# Antibody Fv mutants against translation initiation factor 1A

The target is the S1-like domain of translation initiation factor 1A from Aeropyrum pernix.

Target sequence: GEMPLPSEDEGTMLCIVQRVVGAGFLEVLCTDGEVYMARIPGKMRRRVWMREGDVVLFLPWGTADKKGEVVYRYL

Starting Fv, numbered sequentially along each chain: VH: QVQLVQSGAEVKKPGSSVKVSCKASGGTFSDSLISWVRQAPGQGLEYLGYIFPKNGITNYNEKFKGRVTITADKSTSTAYMELSSLRSEDTAVYYCARSIFDYKEDYDGFGVWGQGTMVTVSS VL: DVVMTQSPLSLPVTLGQPASISCRSSQSLLRSNGNNYLNWFQQRPGQSPRRLIYKASNRDSGVPDRFSGSGSGTDFTLKISRVEAEDVGVYYCMQYVKQPYTFGQGTKLEIK

This is the structural model for those sequences.
């Protein structure tokens, strides 16, 4: 279908939620072996409840603090 | 313990396609990344890509994008790799390998390998 | 792509003597959790690869304690304290921090 996929050109990675941190953030384990702090966009937060084991597409912000944004939540 | 059993050897002509299967036995197929790696005769290992069977998400080595398709059937715990537009340089042993990708575990790579499938491309 | 470079590519060793294989990556494999995402594999003649070491230094179940891995960042070493006849084969390092995952060229270990 039209489901977005991980893309090196776009900088996105496949990740799995390890912990719901609160305040719109998740800890996610990604296929580069790193755990990131992932922000859930407000629009997505209103429509989607995140839990441990959910699979997401993640875009790191590229900052040293290992933060980024959830782009898509897979079913 | 997880085991990966692959389909048998194939002889193919240039321009055709091949589809190799990789059947997992054991209880963790949907929570695993299944990756494909090939080894040309006398050569090293080359990564092709993976599938996450839980949701069908794939990621392909750009070198093979457009020619490789990786799929999975959760009901049979089987992953498939199809390589199209075969050339003689695609002659290789093709391996599947499993990585744990589960929220309760750390991520580690390629802990279980299939026995390999020889694909020979010749005129 | 992350380039993985092994040395030596050919390693003849006298039975019972130590062996050491170097693996160097073009980018750091060290992550913020303190782990290095570098695995070592052994491929015996005619067999599929077998993981020996994961995350640079952790021995897999069933791997003899004569095998050890060390290193961090960009420089890694696989050591065999006393080479046995069954250790003949090709050894590969692999990085899994960045797609596409890449392997070193392989080091062929032979008994001389």
């Amino acid at each position: 279908g039209e489901m977005p996929l991980p893309s090196e050109d776009e900088g996105t990675m496949l990740c799995i939620v390890q912990r719901v941190v609160g305040a719109g953030f998740l800890e996610v384990l990604c296929t580069d072996g790193e755990v990131y702090m992932a922000r859930i966009p407000g629009k997505m937060r209103r429509r989607v409840w995140m839990r441990e084991g959910d699979v997401v597409l993640f875009l790191p912000w590229g900052t040293a603090d290992k933060k980024g944004e959830v782009v898509y939540r897979y079913l | 313990q997880v085991q990966l059993v692959q389909s048998g050897a194939e002889v193919k002509k240039p321009g055709s396609s091949v589809k190799v299967s990789c059947k997992a036995s054991g209880g963790t197929f949907s929570d695993s990344l299944i990756s494909w790696v090939r080894q040309a005769p006398g050569q090293g290992l080359e990564y092709l890509g993976y599938i996450f069977p839980k949701n069908g998400i794939t990621n392909y080595n750009e070198k093979f994008k457009g020619r490789v398709t990786i799929t999975a059937d959760k009901s049979t715990s089987t992953a498939y790799m199809e390589l199209s537009s075969l050339r003689s340089e695609d002659t290789a042993v093709y391996y599947c390998a499993r990585s744990i990708f589960d929220y309760k575990e750390d991520y580690d790579g390629f802990g279980v390998w299939g026995q390999g499938t020889m694909v020979t491309v010749s005129s | 792509d992350v380039v993985m470079t092994q040395s030596p590519l050919s390693l003849p060793v006298t039975l019972g003597q130590p062996a050491s294989i170097s693996c160097r990556s073009s980018q750091s494999l060290l992550r913020s959790n303190g782990n290095n995402y570098l695995n070592w594999f052994q491929q015996r003649p005619g067999q599929s690869p077998r993981r020996l070491i994961y995350k640079a230094s952790n021995r897999d179940s069933g791997v003899p304690d004569r095998f050890s891995g060390s290193g961090s960042g960009t420089d890694f070493t696989l050591k065999i304290s006393r080479v046995e006849a069954e250790d003949v084969g090709v050894y590969y390092c692999m990085q899994y921090v960045k797609q596409p995952y890449t392997f070193g060229q392989g080091t062929k270990l032979e008994i001389k």

All structures and binding outcomes below are computed predictions, not measurements.

## 1. Heavy-chain Y107W + light-chain R31Q

The predicted binding outlook for Y107W + R31Q is strongly negative relative to the parent sequence, meaning the best design so far. In the parent, heavy-chain Tyr107 rests against target Leu29 and Thr31. Light-chain Arg31 forms salt bridges with target Asp32 and Glu34 and a hydrogen bond to Tyr36, although it lies near the positive charge of target Lys66.

The mutant has no reliable bound structure. Glutamine cannot form salt bridges and tryptophan needs more room than tyrosine, so either edit could be responsible. Neither is kept.

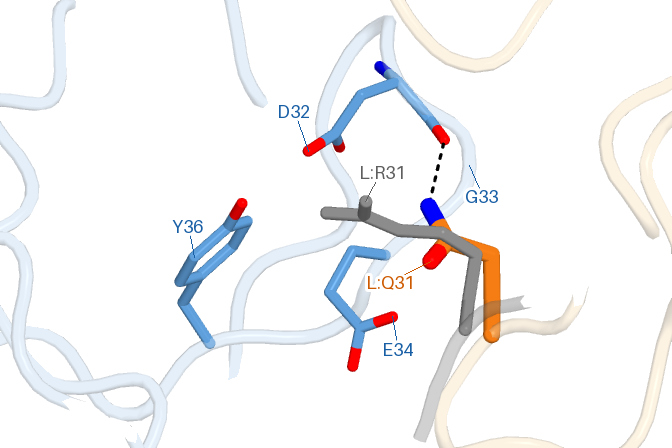
Light-chain R31Q beside target Asp32, Gly33, Glu34 and Tyr36, with the old side chain in gray, the new one in orange and target residues in blue. These views use one predicted model apiece and draw its polar contacts as dashes; only those that persist from model to model count as bonds in the text.

## 2. Heavy-chain F52Y + Y103K

Built from the same parent sequence, F52Y + Y103K is predicted to be a far weaker binder and is discarded. Heavy-chain Phe52 originally covers target Leu14 and Val55, while heavy-chain Tyr103 lies against target Ile16, Glu52 and Gly53.

The mutant cannot be placed on the target with confidence. Both edits bring polarity toward hydrophobic strand residues, one as a hydroxyl and the other as a charge. Burying such groups may be costly, but their effects cannot be separated.

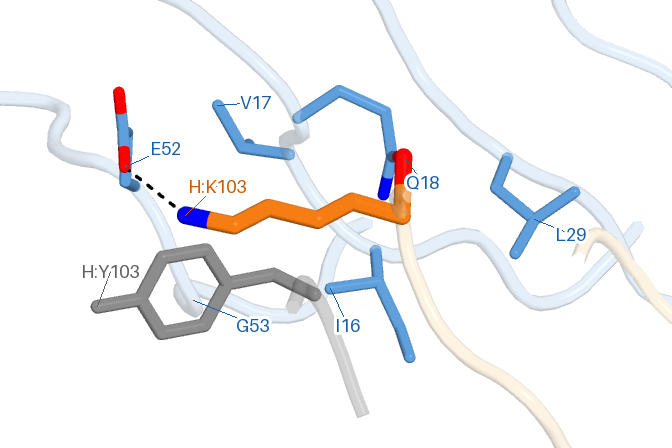
Heavy-chain Y103K with target Ile16, Gln18, Glu52, Gly53 and their neighbours.

## 3. Heavy-chain Y107S + light-chain R31N

The modelled affinity of Y107S + R31N comes out far behind that of the parent sequence, which is retained. No dependable binding geometry emerges. Serine removes the heavy-chain ring that meets target Leu29 and Thr31, and asparagine removes the light-chain charge that pairs with target Asp32 and Glu34.

Both a larger and a smaller residue at heavy-chain position 107 have now fared badly alongside a neutral light-chain residue 31. The lost charge is a plausible common cause, though neither mutant isolates it.

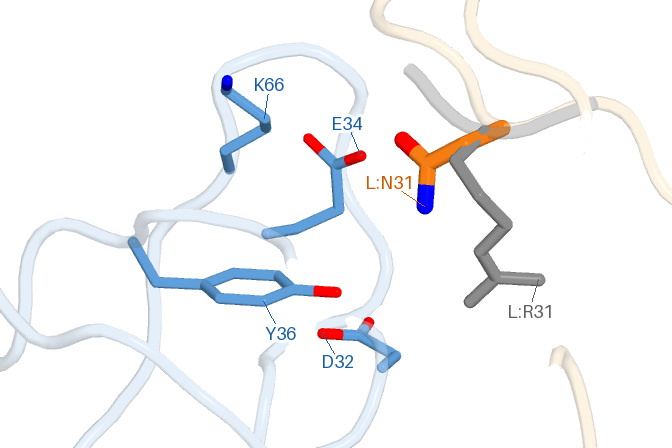
Light-chain R31N near target Asp32, Glu34, Tyr36 and Lys66, with the old binder superimposed on the new pose.

## 4. Light-chain R31K

R31K is expected to make binding inferior to that of the parent sequence and is not adopted. Light-chain Lys31 keeps the salt bridge to target Asp32 and still touches Glu34, but loses the ion pair with Glu34 and the hydrogen bond to Tyr36. The backbone hydrogen bond between light-chain Ser32 and target Glu34 also disappears.

Positive charge alone appears insufficient in this parent. The broad guanidinium group of arginine can engage several partners more readily than the amine of lysine.

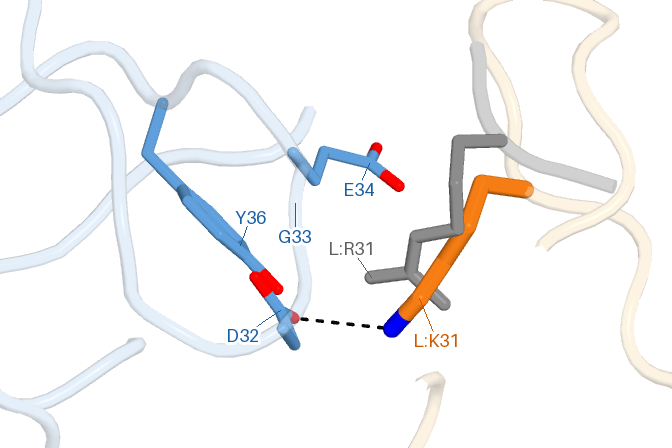
Light-chain R31K with target Asp32, Gly33, Glu34 and Tyr36.

## 5. Heavy-chain Y103V

For Y103V, computed affinity is lower than for the parent sequence, so tyrosine stays. Heavy-chain Val103 still reaches target Ile16, Glu52 and Gly53, but a small branched side chain probably covers them less fully than a ring.

Elsewhere, heavy-chain Tyr107 leaves target Leu29, and light-chain Arg31 loses its hydrogen bond to target Tyr36. Heavy-chain Asn55 gains contact with target Val55 and the Leu75 backbone, evidently without compensating.

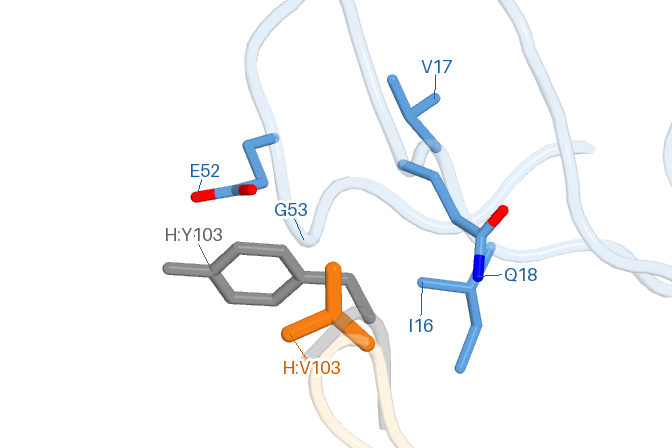
Heavy-chain Y103V with target Ile16, Val17, Gln18, Glu52 and Gly53.

## 6. Heavy-chain N55I + G56D

The predicted binding outlook for N55I + G56D is negative, and the parent sequence stands. Heavy-chain Ile55 keeps the contact that asparagine makes with target Tyr74 and adds Val55. Heavy-chain Asp56 grazes target Met3, whereas glycine has no stable partner.

Meanwhile, heavy-chain Lys54 separates from target Val55, heavy-chain Tyr107 leaves target Leu29, and light-chain Arg31 loses its salt bridge to target Asp32. These losses may outweigh the added hydrophobic contact, but this mutant cannot show which edit causes them.

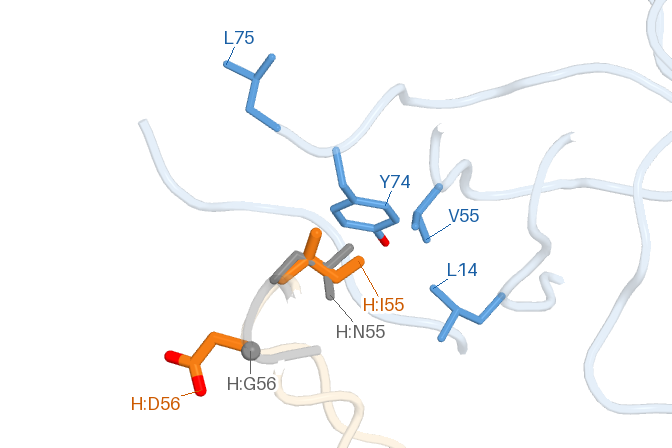
Heavy-chain N55I + G56D with target Leu14, Val55, Tyr74 and Leu75.

## 7. Light-chain Y37Q

Built from the starting Fv, Y37Q is predicted to be a far stronger binder and becomes the parent sequence. Light-chain Gln37 does what tyrosine does, lying against target Gly33 and hydrogen bonding to its backbone. Heavy-chain Asn55 also picks up target Val55 and a hydrogen bond to the Leu75 backbone.

A slimmer, flexible amide may fit this stretch of backbone more easily than a rigid ring. The contacts do not explain the size of the gain, however, since the same Asn55 contacts appear with Y103V.

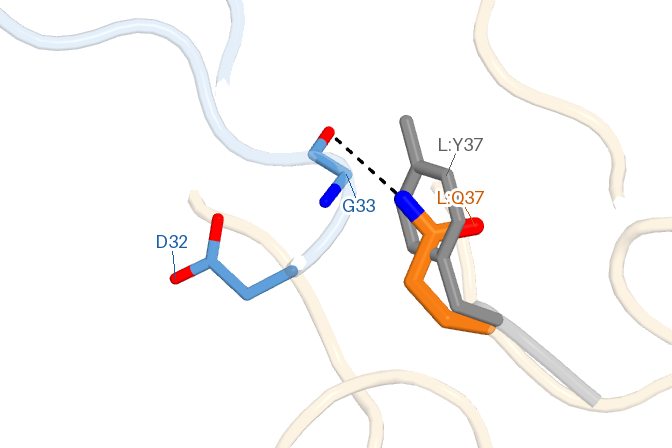
Light-chain Y37Q with target Asp32 and Gly33.

## 8. Light-chain R31K

The modelled affinity of R31K, set against the parent sequence that now carries Y37Q, comes out about even. Arginine is retained. In this parent, light-chain Arg31 touches target Gly33 and Glu34 and forms an ion pair only with Glu34. Lysine pairs with both Asp32 and Glu34, and light-chain Ser32 gains a hydrogen bond to target Lys66.

Heavy-chain Asn55, however, loses target Val55, Tyr74 and Leu75, which may offset those gains. Taken with mutant 4, this suggests that tolerance for lysine depends on the surrounding residues.

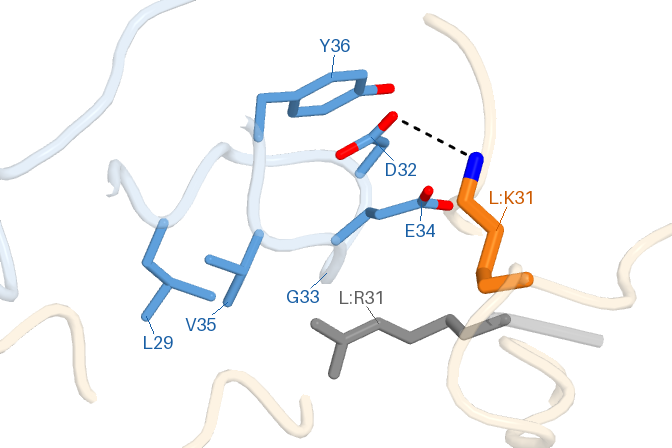
Light-chain R31K with target Asp32, Gly33, Glu34, Tyr36 and their neighbours.

## 9. Heavy-chain Y50I

Y50I is expected to leave binding far inferior to that of the parent sequence and is dropped. Heavy-chain Tyr50 sits against target Leu14, as do heavy-chain Phe52 and Ile57. With isoleucine, the complex has no trustworthy arrangement.

Because this edit stands alone, the loss traces to position 50. Hydrophobicity is apparently not enough, and the reach or flat shape of tyrosine may support the cluster around target Leu14.

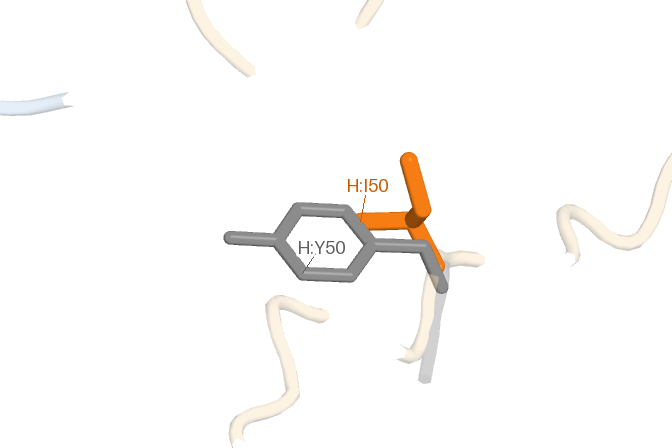
Heavy-chain Y50I, with the old binder superimposed on the new pose and no target residue close enough to draw.

## 10. Heavy-chain G56D

For G56D alone, computed affinity is higher than for the parent sequence, and the edit is carried forward. Heavy-chain Asp56 only brushes target Met3, while heavy-chain Ile57 loses its contact with that residue.

These contacts do not account for the improvement, although replacing a flexible glycine could steady the CDR-H2 loop. The result points to N55I as the likelier liability in mutant 6, with the caveat that the earlier mutant lacks light-chain Y37Q.

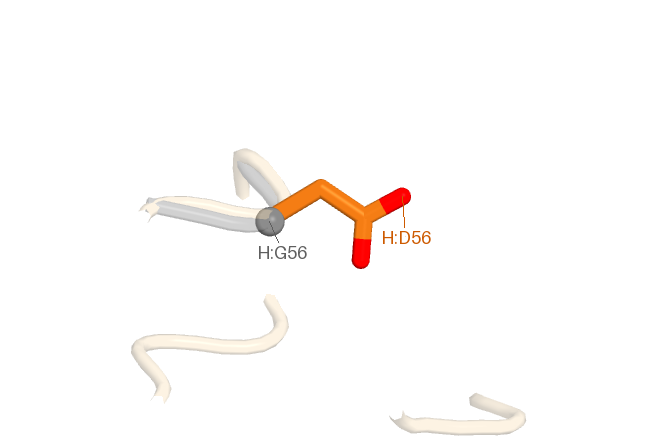
Heavy-chain G56D, with no target residue near enough to be shown.

## 11. Light-chain Q37Y

The predicted binding outlook for the reversion Q37Y is negative, so the parent sequence keeps glutamine. Either residue touches target Gly33 and hydrogen bonds to its backbone. With tyrosine, heavy-chain Ile57 loses target Leu5, and heavy-chain Glu62 approaches the like charge of target Glu8.

The preference for glutamine thus holds with or without heavy-chain G56D, although the local contacts still offer no clear reason.

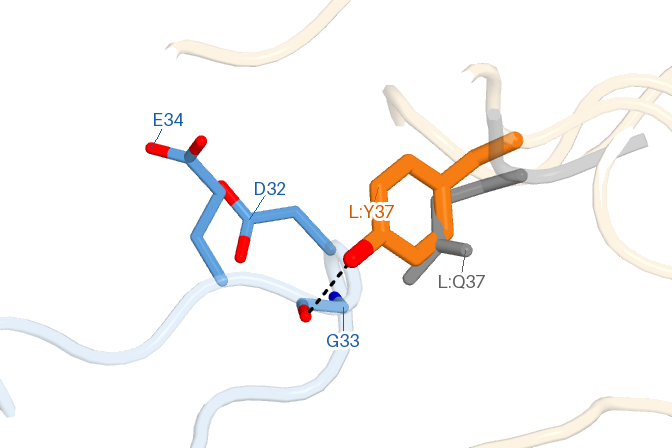
Light-chain Q37Y with target Asp32, Gly33 and Glu34.

## 12. Heavy-chain E105V

The E105V mutant is predicted to bind neither more strongly nor more weakly than the parent sequence and is not kept. Glutamate and valine alike only skim target Gln18 and Leu29. Contacts shift elsewhere, including loss of the hydrogen bond from light-chain Gln37 to target Gly33, with no net effect. Indifference to so large a chemical change suggests that this side chain is peripheral.

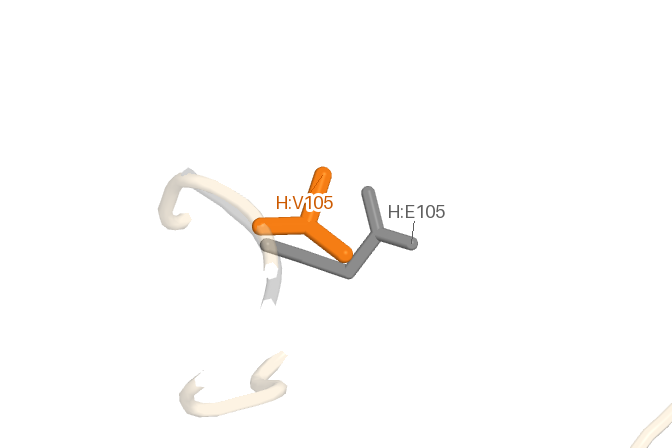
Heavy-chain E105V, with no target residue within drawing distance.

## 13. Heavy-chain F101I

The modelled affinity of F101I comes out about level with that of the parent sequence, and phenylalanine stays. Heavy-chain Phe101 spans target Leu14, Cys15, Ile16 and Thr31. Isoleucine keeps Ile16 and Thr31 but trades the others for Leu29 and Cys30.

Nearby, heavy-chain Phe52 gains target Ile16 as heavy-chain Tyr50 loses target Leu14. This largely hydrophobic surface seems able to accommodate either an aromatic or an aliphatic residue at position 101.

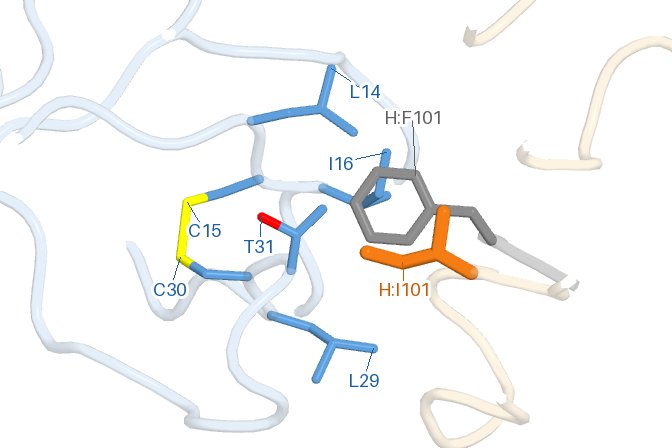
Heavy-chain F101I with target Leu14, Cys15, Ile16, Leu29, Cys30 and Thr31.

## 14. Heavy-chain Y103I

Y103I is expected to make binding poorer than that of the parent sequence and is discarded. In this parent, heavy-chain Tyr103 contacts target Ile16, Gln18, Glu52 and Gly53 and makes a backbone hydrogen bond with Gln18. Isoleucine retains only the packing against Gln18 and Glu52. Heavy-chain Lys54 also loses its hydrogen bond to the target Gly53 backbone.

As with valine, a branched aliphatic residue seems unable to replace the broad tyrosine ring.

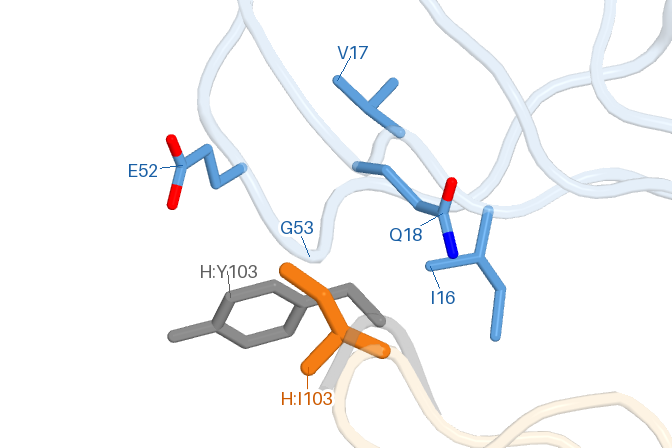
Heavy-chain Y103I with target Ile16, Val17, Gln18, Glu52 and Gly53.

## 15. Heavy-chain T58Y + light-chain Q99F

For T58Y + Q99F, computed affinity is slightly higher than for the parent sequence, and both edits are carried forward. Heavy-chain Thr58 scarcely reaches target Leu5 and Pro6, whereas tyrosine settles against Leu5. Light-chain Phe99 contacts target Glu8, as glutamine does.

Heavy-chain Asn59 gains a hydrogen bond to target Glu8, but heavy-chain Ile57 loses target Leu5 and light-chain Gln37 loses its hydrogen bond to target Gly33. Better coverage of the target's N-terminal loop may explain the small gain, which cannot be credited to either edit alone.

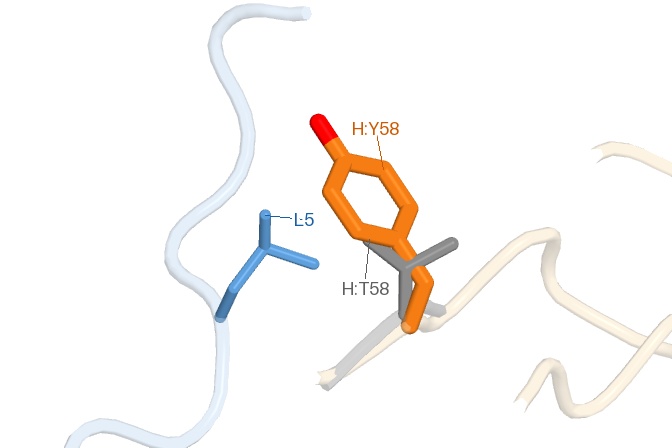
Heavy-chain T58Y with target Leu5.

## 16. Heavy-chain Y103L + light-chain Y101L

The predicted binding outlook for Y103L + Y101L is strongly negative, and the parent sequence is unchanged. The mutant yields no convincing complex. It lacks both the heavy-chain ring that lies across target Ile16, Gln18, Glu52 and Gly53 and the light-chain tyrosine that hydrogen bonds to the target Thr31 backbone.

A leucine side chain cannot form that bond, and other replacements at heavy-chain position 103 also fare poorly. Both edits may contribute, in unknown proportions.

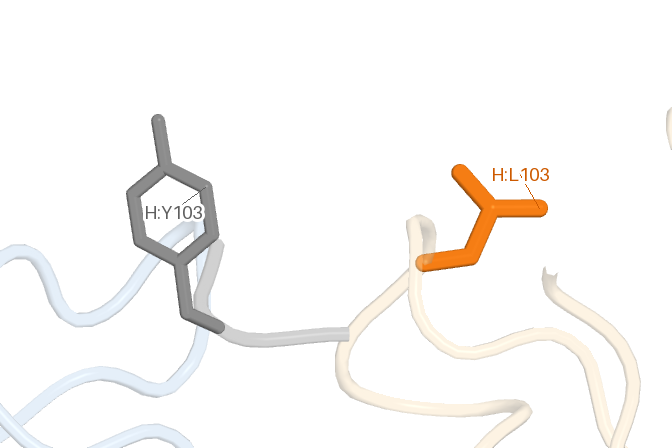
Heavy-chain Y103L, with the old binder superimposed on the new pose and no target residue close enough to draw.

## Final design and predicted preferences of the target

The best design is mutant 15, which carries heavy-chain G56D + T58Y and light-chain Y37Q + Q99F. It is predicted to bind far better than the starting Fv, with a confidently modelled interface.

Final sequence: VH: QVQLVQSGAEVKKPGSSVKVSCKASGGTFSDSLISWVRQAPGQGLEYLGYIFPKNDIYNYNEKFKGRVTITADKSTSTAYMELSSLRSEDTAVYYCARSIFDYKEDYDGFGVWGQGTMVTVSS VL: DVVMTQSPLSLPVTLGQPASISCRSSQSLLRSNGNNQLNWFQQRPGQSPRRLIYKASNRDSGVPDRFSGSGSGTDFTLKISRVEAEDVGVYYCMQYVKFPYTFGQGTKLEIK

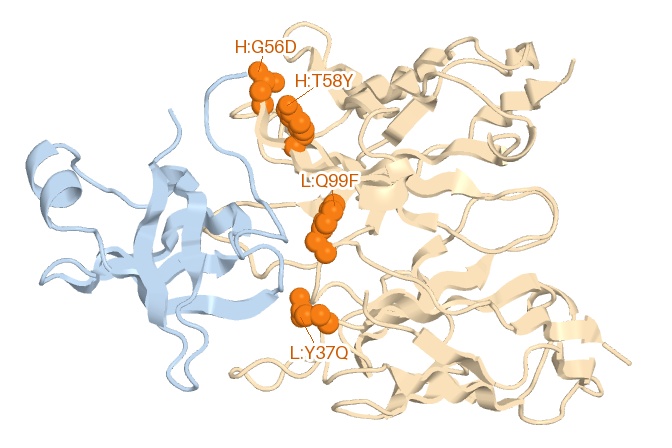
The whole final complex, with the target in pale blue, the binder in pale orange and the side chains that differ from the start as orange spheres.

The predictions favor a largely aromatic heavy-chain surface over target Leu14, Ile16, Leu29 and Val55, supplied by Tyr50, Phe52, Phe101, Tyr103 and Tyr107. Single edits support tyrosine at positions 50 and 103, whereas position 101 also accepts isoleucine. Phe52 and Tyr107 change only in double mutants, so their individual requirements remain uncertain. At the heavy-chain margins, aspartate is favored over glycine at position 56, and position 105 tolerates glutamate or valine. Heavy-chain Tyr58 and light-chain Phe99 together add a slight predicted benefit.

Along target Thr31 to Glu34, the predictions favor polar light-chain partners. Position 31 appears to need a positive charge for the acidic residues, with arginine more dependable than lysine, while Ser32 and Tyr101 supply hydrogen bonds. Glutamine in place of tyrosine at light-chain position 37, facing target Gly33, gives the largest predicted gain.

The clearest changes to avoid are branched aliphatic replacements for heavy-chain Tyr50 and Tyr103. On the weaker evidence of paired edits, the predictions also discourage neutralizing light-chain Arg31, removing light-chain Tyr101 and replacing heavy-chain Asn55 with isoleucine.